# Fitting a nanobody to the acidic face of CopZ

A protein surface crowded with carboxylates is awkward to cover. Its acidic side chains are comfortable in water, and a binder that displaces that water must offer hydrogen bonds or opposite charges in return, while still finding some nonpolar surface to bury. That is the problem posed by this site on CopZ, a copper chaperone from Gracilimonas.

Target sequence: MKTLTKTILRSDELNCPSCVNNIESNLNSMEGIEKATVKFNSGKIEVDHNPELVTEDDLLAAVQQSGYSATVSPF

The binder is a 114-residue nanobody, which starts as: QVQLVETGGGLVQPGGSLRLSCTASGFTFSKSAMTWYRQAPGKQRELVAVILARLGTTNYTDSVRGRFTISRDNTKNMVYLQMNSLKPEDTAVYYCNVPRNDSWGQGTQVTVSS

A model of the two together, with the target as the first chain:
């Protein structure tokens, strides 16, 4: 049974199209992530993932590896 | 409170090896990704290596890929950085950290010099 949850990250540093592409490419290549979408206008990163394979902290680390700060947000 | 203590630094010749250790406490180690950073004099702190919590997936900055290996031991709450084929440009203070912690420890000095 595939268990997916949606985690929302927020970043103030999402100010260009290449930032979006970098983050989406990195996240979408990871095992355990079903889909990652960056919403440029709101600075929101929405990630559908299996929490048993990718934790919230793992998501934060991956965004930080792409060069951006982010926090976990409830909405 | 998060505590991260880095050890294992030293002076080595080019081509040498060092193994850094990071002892972690104050958080659920098994749920957190672990990251090594370094800061050379006059430069900004840069990410060196990441190891994820669940799958143990690793990634590296390009300048160390193939030479450095990050690993973790969840039973000991430790993360390691094995550094091989060291170069003078690897000279820096090395720090470990976790995604949600804004505080930095003292780090451990690595110096690569003839």
């Amino acid at each position: 049974m595939k268990t997916l949850t949606k985690t929302i990250l927020r970043s103030d540093e999402l100010n260009c199209p290449s930032c979006v592409n970098n983050i989406e490419s990195n996240l979408n290549s990871m095992e355990g992530i079903e889909k990652a979408t960056v919403k440029f206008n709101s600075g929101k990163i929405e990630v559908d993932h299996n929490p048993e394979l990718v934790t919230e902290d793992d998501l934060l680390a991956a965004v930080q590896q792409s060069g951006y700060s982010a926090t976990v947000s409830p909405f | 409170q998060v505590q991260l203590v880095e050890t294992g630094g030293g002076l080595v010749q080019p081509g040498g090896s060092l193994r850094l250790s990071c002892t972690a406490s104050g958080f659920t180690f098994s749920k957190s990704a672990m990251t090594w950073y370094r800061q050379a004099p006059g430069k900004q702190r840069e990410l060196v290596a990441v190891i994820l919590a669940r799958l143990g997936t690793t990634n590296y900055t390009d300048s160390v890929r193939g030479r450095f290996t990050i690993s973790r031991d969840n039973t000991k709450n430790m993360v390691y950085l094995q550094m091989n084929s060291l170069k003078p440009e690897d000279t820096a203070v090395y720090y470990c950290n976790v995604p949600r912690n804004d505080s930095w420890g003292q780090g451990t000095q690595v110096t690569v010099s003839s």

All structures here come from modelling, and all effects on binding are computed from them, not measured. Residues are numbered sequentially along each chain, not by an antibody scheme.

The site centres on a target helix carrying E56, D57, D58, L60, A61, A62, Q64 and Q65, flanked by loops that include M30, E31 and P51 through T55. Substitutions always belong to the nanobody. Each mutant is built on the running best and compared with it, beginning with the starting design.

## 1. L52W and A53S

In CDR2, L52 rests against target D58, and the backbone of A53 hydrogen-bonds to the same aspartate. Changing both is predicted to weaken binding, so neither substitution is kept. W52 extends to target M30 and A62, and S53 adds a hydrogen bond to D58. These gains do not explain the result, and either substitution could be responsible.

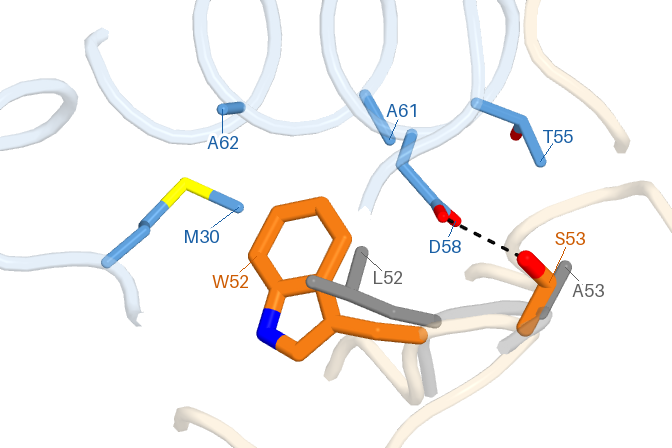
L52W and A53S near target M30, D58 and A62, with old side chains gray, new ones orange and target residues blue. Dashes in these pictures mark polar contacts in a single prediction; the description keeps to bonds found in a majority of the models.

## 2. V50I and R54K

V50 touches target Q65, while R54 lies along target E52, L53 and T55. Computed binding is essentially unchanged, and the starting design remains the running best. I50 adds contact with target A61, and K54 keeps the arginine's partners, as might be expected of another long, positive side chain.

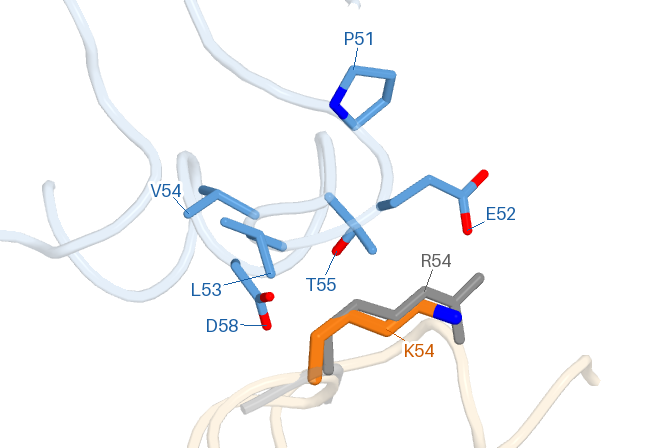
R54K beside target E52, L53 and T55.

## 3. S32M, L52I and L55P

S32 in CDR1 hydrogen-bonds to target D57, L52 meets target D58, and L55 leans on target E31 and L53. This mutant is predicted to bind much more weakly, with no reliable placement on CopZ, and is dropped. Methionine lacks serine's hydroxyl and proline constrains the backbone, so there are several plausible causes.

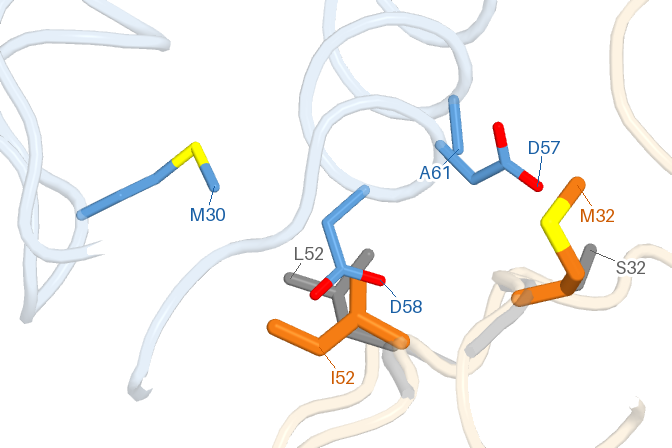
L52I and S32M laid onto the earlier pose, near target M30, D57 and D58.

## 4. V50I, L52F and R54K

This mutant changes V50 beside target Q65, L52 beside target D58, and R54 along the target's E52 to T55 loop. Computed binding goes up, and all three substitutions enter the running best.

F52 reaches target M30 and A62 as well as D58. I50 trades Q65 for A61, K54 keeps its neighbours, and S32 loses its hydrogen bond to D57. Since V50I and R54K together were neutral, L52F makes the difference in this background, probably by covering a small nonpolar patch. Tryptophan reached the same residues in mutant 1, so reach alone is no guarantee.

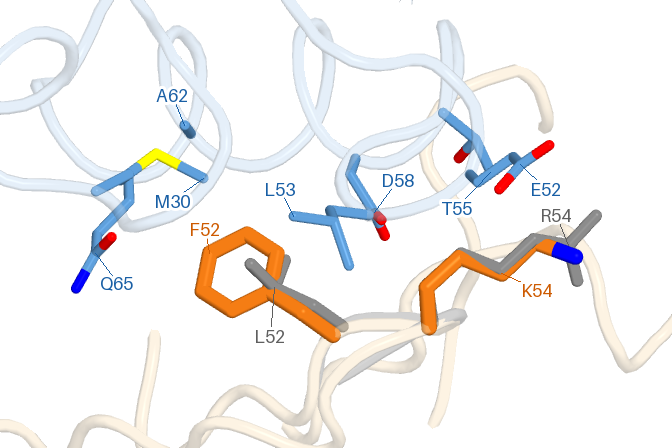
R54K and L52F among target M30, E52, L53, T55, D58 and A62.

## 5. S32N, F52L and L55V

S32 now simply touches target D57, F52 spans target M30, D58 and A62, and L55 meets target E31 and L53. Replacing the three is predicted to weaken binding sharply and leaves the pose uncertain, so the mutant is discarded. Leucine at 52 worked in the starting design, which casts more suspicion on the other two substitutions.

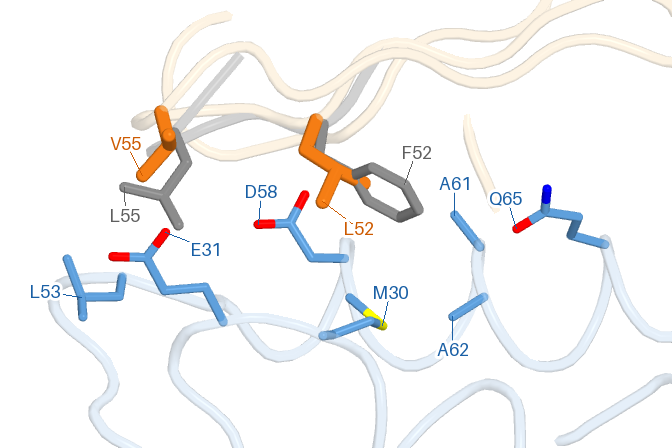
F52L and L55V laid onto the earlier pose, near target M30, E31, L53 and D58.

## 6. F52G and K54Q

F52 covers the target's M30 and A62 patch, and K54 runs beside target E52, L53 and T55. Computed binding falls steeply, without a credible complex, and the running best stands. Removing both a ring and a positive charge may leave CDR2 too little to hold on with.

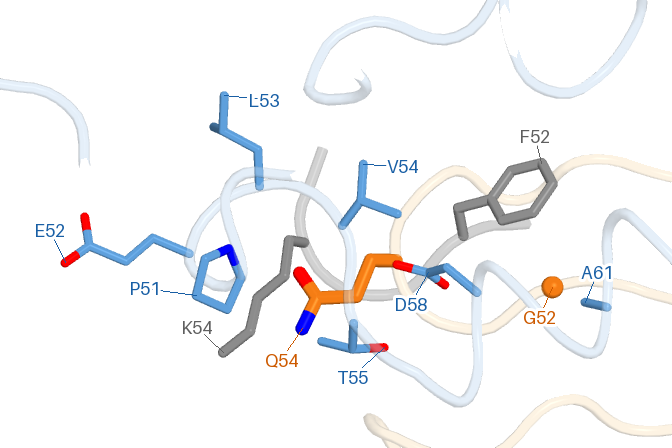
K54Q and F52G near target E52, L53, T55 and D58.

## 7. L55P and R100S

L55 contacts target E31 and L53. R100, in CDR3, forms salt bridges with target E56 and D57 and lies against L60. The mutant is predicted to bind far more weakly and is set aside, its position unresolved. Serine cannot replace those ion pairs, though the proline may also be costly.

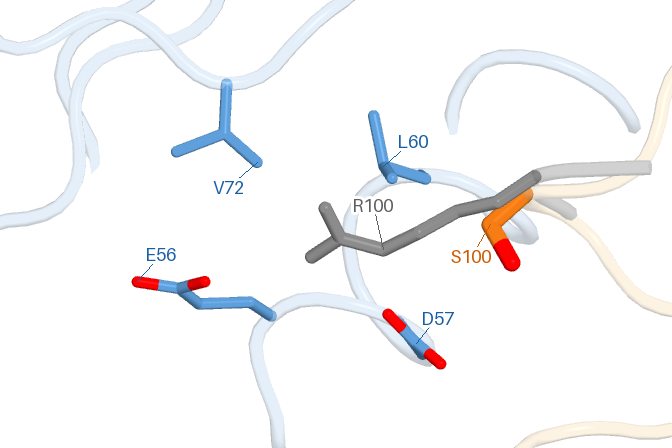
R100S laid onto the earlier pose, facing target E56, D57 and L60.

## 8. F52Y, K54I and R100L

Here the ring over target M30 gains a hydroxyl, and K54 and R100, which sit by target E52 and by E56 and D57, become aliphatic. Computed binding goes down heavily, no dependable pose emerges, and nothing carries forward. Losing two positive charges against an acidic surface is a likely reason.

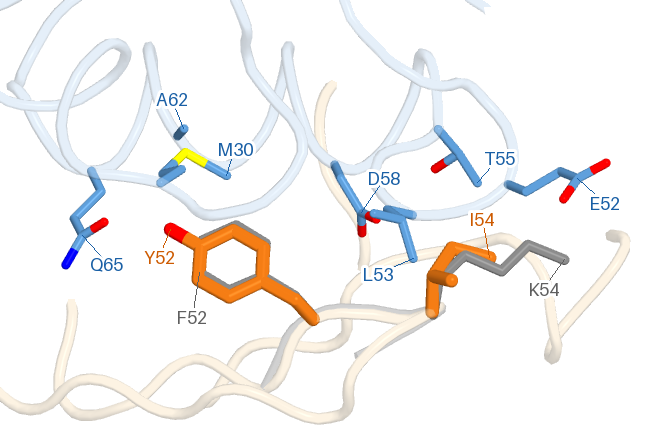
F52Y and K54I laid onto the earlier pose, near target M30, E52, L53 and D58.

## 9. K31G, F52M and L55R

K31 in CDR1 hydrogen-bonds through its backbone to target T55. F52 touches target M30, D58 and A62, and L55 touches target E31 and L53. The combination is predicted to weaken binding greatly and is rejected, with its docking in doubt. Arginine might seem to suit E31, but the loss of leucine's nonpolar contact, or of the ring at 52, may matter more.

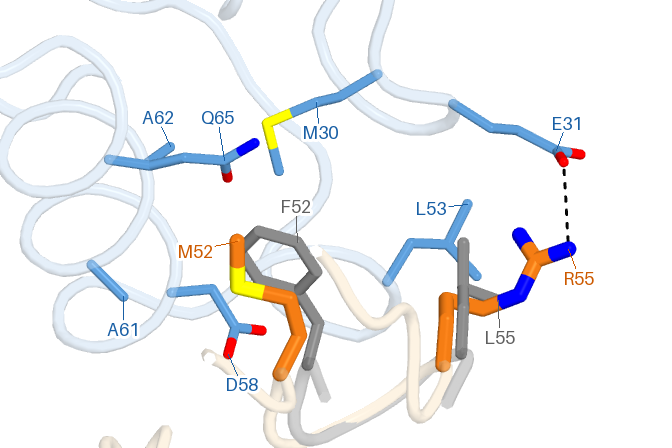
F52M and L55R near target M30, E31, L53 and D58.

## 10. A33L and N59Q

A33 in CDR1 only grazes target D57, D58 and A61, while N59 in CDR2 meets target Q65. Much weaker binding is predicted, with no convincing arrangement of the pair, and the running best is unchanged. Leucine may be too large so close to the helix, although N59Q is not tested separately.

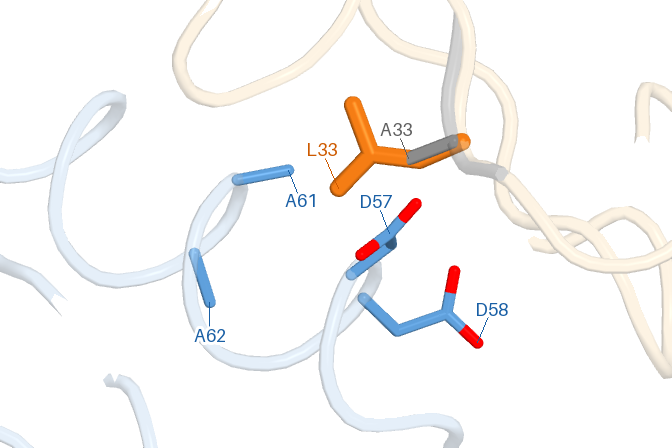
A33L laid onto the earlier pose, against target D57, D58 and A61.

## 11. I50M and F52Y

I50 sits on target A61, and F52 on target M30, D58 and A62. Computed binding stays about level, so neither substitution is adopted. M50 touches both A61 and Q65, and Y52 retains the phenylalanine's partners. Both positions appear to tolerate a conservative swap.

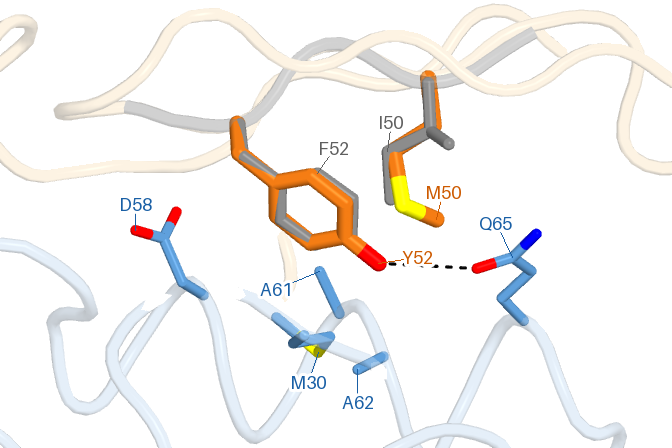
F52Y and I50M beside target M30, D58, A61, A62 and Q65.

## 12. I50V, K54F and P99Y

I50 touches target A61, and K54 the target loop around L53. P99 in CDR3 nestles against target D57, L60 and A61, with a backbone hydrogen bond to Q64. This mutant is predicted to bind much more weakly, cannot be placed with confidence, and goes no further. Valine at 50 was tolerated at the start, so the two new rings are likelier causes.

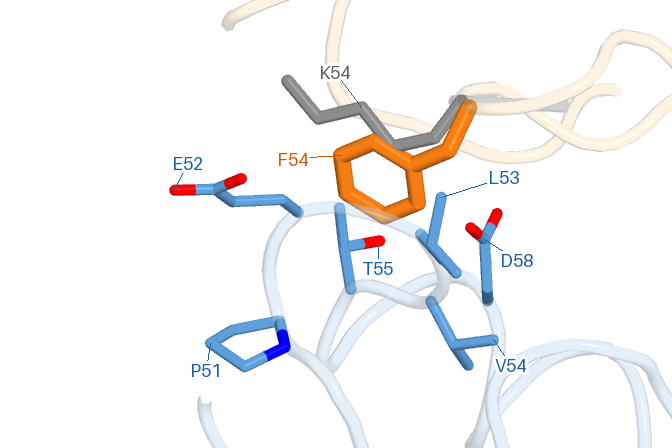
K54F laid onto the earlier pose, beside target E52, L53 and T55.

## 13. S32G and A53V

S32 borders target D57, and the backbone of A53 bonds to target D58. Computed binding drops sharply, the pose becomes doubtful, and both substitutions are left behind. Glycine may loosen CDR1, or branched valine may crowd the approach to D58.

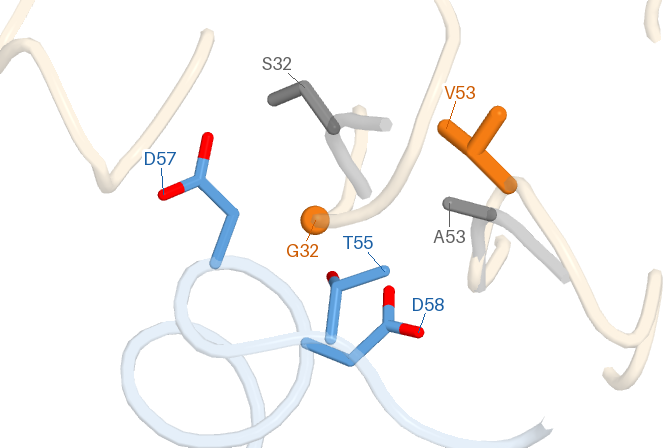
S32G and A53V laid onto the earlier pose, near target T55, D57 and D58.

## 14. K31R, S32F and R100E

K31 and S32 contact target T55 and D57, while R100 pairs with target E56 and D57. Together these substitutions are predicted to weaken binding severely, with no trustworthy complex, and are abandoned. Glutamate would face two like charges, and phenylalanine may not fit where serine did.

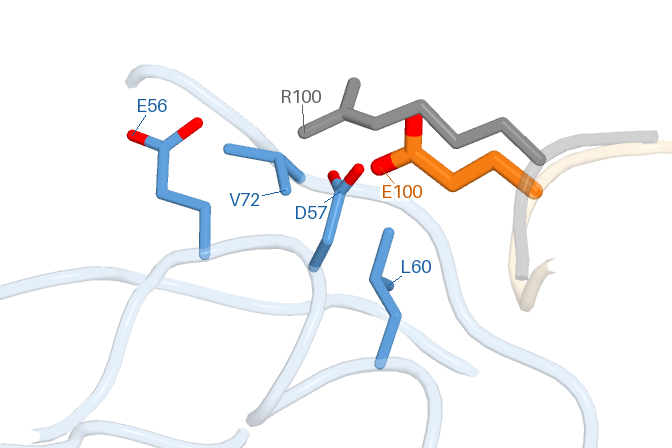
R100E laid onto the earlier pose, facing target E56, D57 and L60.

## 15. K54Y and R100Y

K54 neighbours target E52, and R100 bridges target E56 and D57. With tyrosine at both, computed binding goes far down and the binding mode is unclear, so the running best holds. As in mutant 8, two cations are lost, and hydroxyl groups seem a poor replacement.

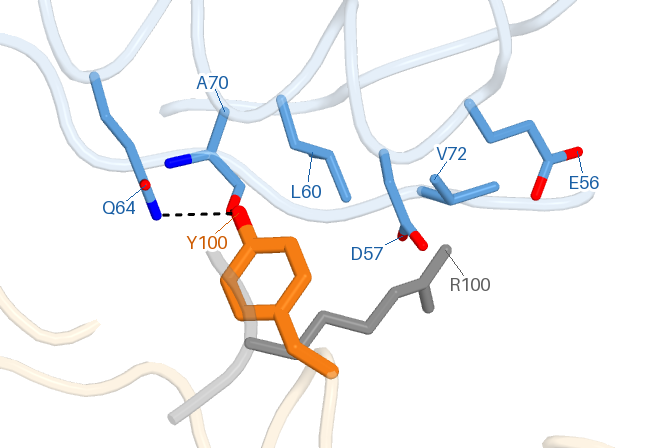
R100Y near target E56, D57, L60 and Q64.

## 16. K31G and N59R

K31 uses its backbone to bond to target T55, and N59 rests against target Q65. The mutant is predicted to bind more tightly and becomes the running best.

G31 keeps the T55 bond, which needs no side chain. R59 hydrogen-bonds to target S29, Q65 and the backbone of N26. S32 also regains its bond to D57, and I50 touches Q65 again. Arginine's longer reach is a plausible explanation, but the glycine may contribute too.

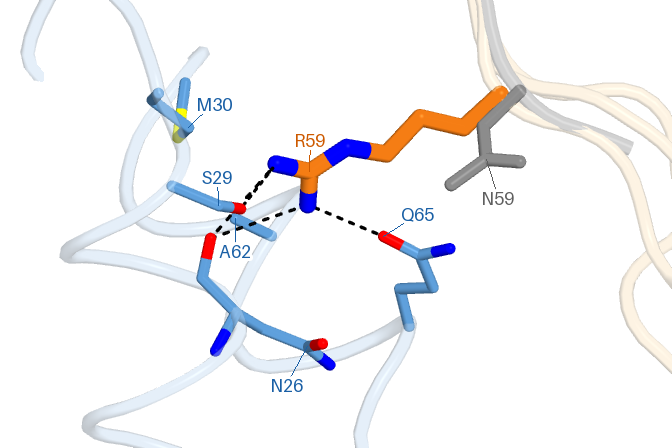
N59R near target N26, S29 and Q65.

## 17. L55V and P99L

L55 lies against target E31 and L53, and P99 against target D57, L60 and A61. A large fall in computed binding follows, along with an unreliable pose, and the mutant is not retained. Both replacements are still nonpolar, which suggests that leucine's length or proline's rigid shape matters.

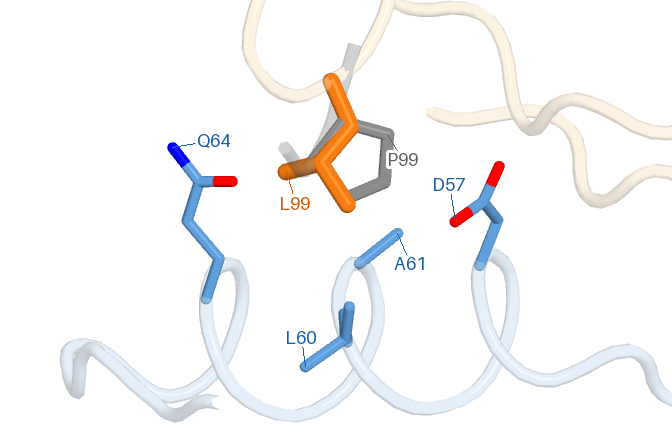
P99L near target D57, L60, A61 and Q64.

## 18. F52Y and R59W

F52 covers target M30, D58 and A62, while R59 hydrogen-bonds to target N26, S29 and Q65. The pair is predicted to strengthen binding, and both join the running best.

Y52 adds contact with target A61 and a hydrogen bond to Q65. W59 gives up the arginine's hydrogen bonds but still lies against Q65. Two rings enclosing that glutamine may outweigh exposed polar bonds that compete with water. F52Y brought no gain alongside I50M, and R59W is never tested alone, so the credit cannot be divided.

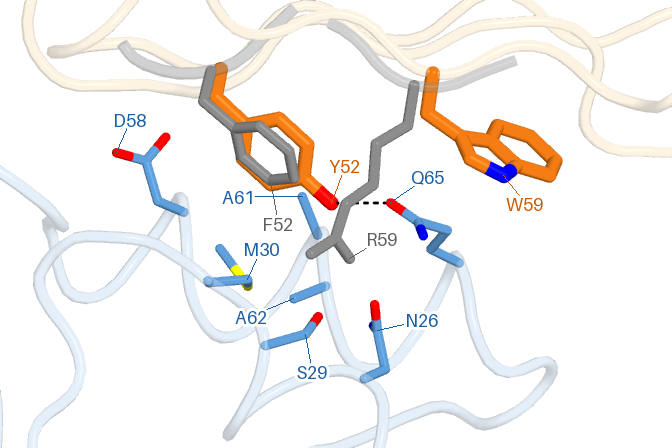
F52Y and R59W among target M30, D58, A61, A62 and Q65.

## The resulting nanobody

Mutant 18 is the overall best, with the sequence: QVQLVETGGGLVQPGGSLRLSCTASGFTFSGSAMTWYRQAPGKQRELVAIIYAKLGTTWYTDSVRGRFTISRDNTKNMVYLQMNSLKPEDTAVYYCNVPRNDSWGQGTQVTVSS

It differs from the start by K31G, V50I, L52Y, R54K and N59W, and is predicted to bind far more tightly, through a confidently modelled interface.

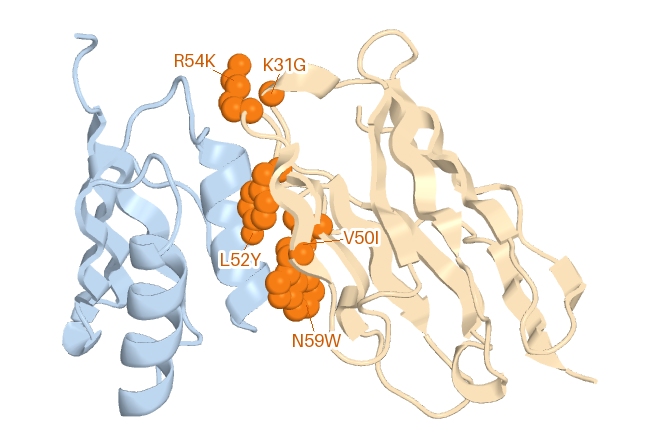
The final complex, with target pale blue, binder pale orange and side chains that differ from the start as orange spheres.

## What this face of CopZ asks for

The predictions favor aromatic cover over the helix and its neighbouring loop: phenylalanine or tyrosine at binder position 52 for target M30 and A62, and, alongside the tyrosine, tryptophan at 59 for target Q65. Position 50 accepts a medium nonpolar side chain near target A61.

They also favor keeping R100 opposite target E56 and D57, and lysine or arginine at 54 near target E52. Small residues at 32, 33 and 53 appear to allow a close approach to target D57 and D58, while 31 contributes through its backbone. L55 and P99 supply shaped nonpolar contacts with target L53 and L60, respectively.

The changes to avoid are removing the positive charge at 54 or 100, enlarging 33 or 53, and replacing S32, L55 or P99. Every mutant that did so is predicted to bind more weakly, but each carried several substitutions, so these are warnings about combinations and only suggestive for single positions.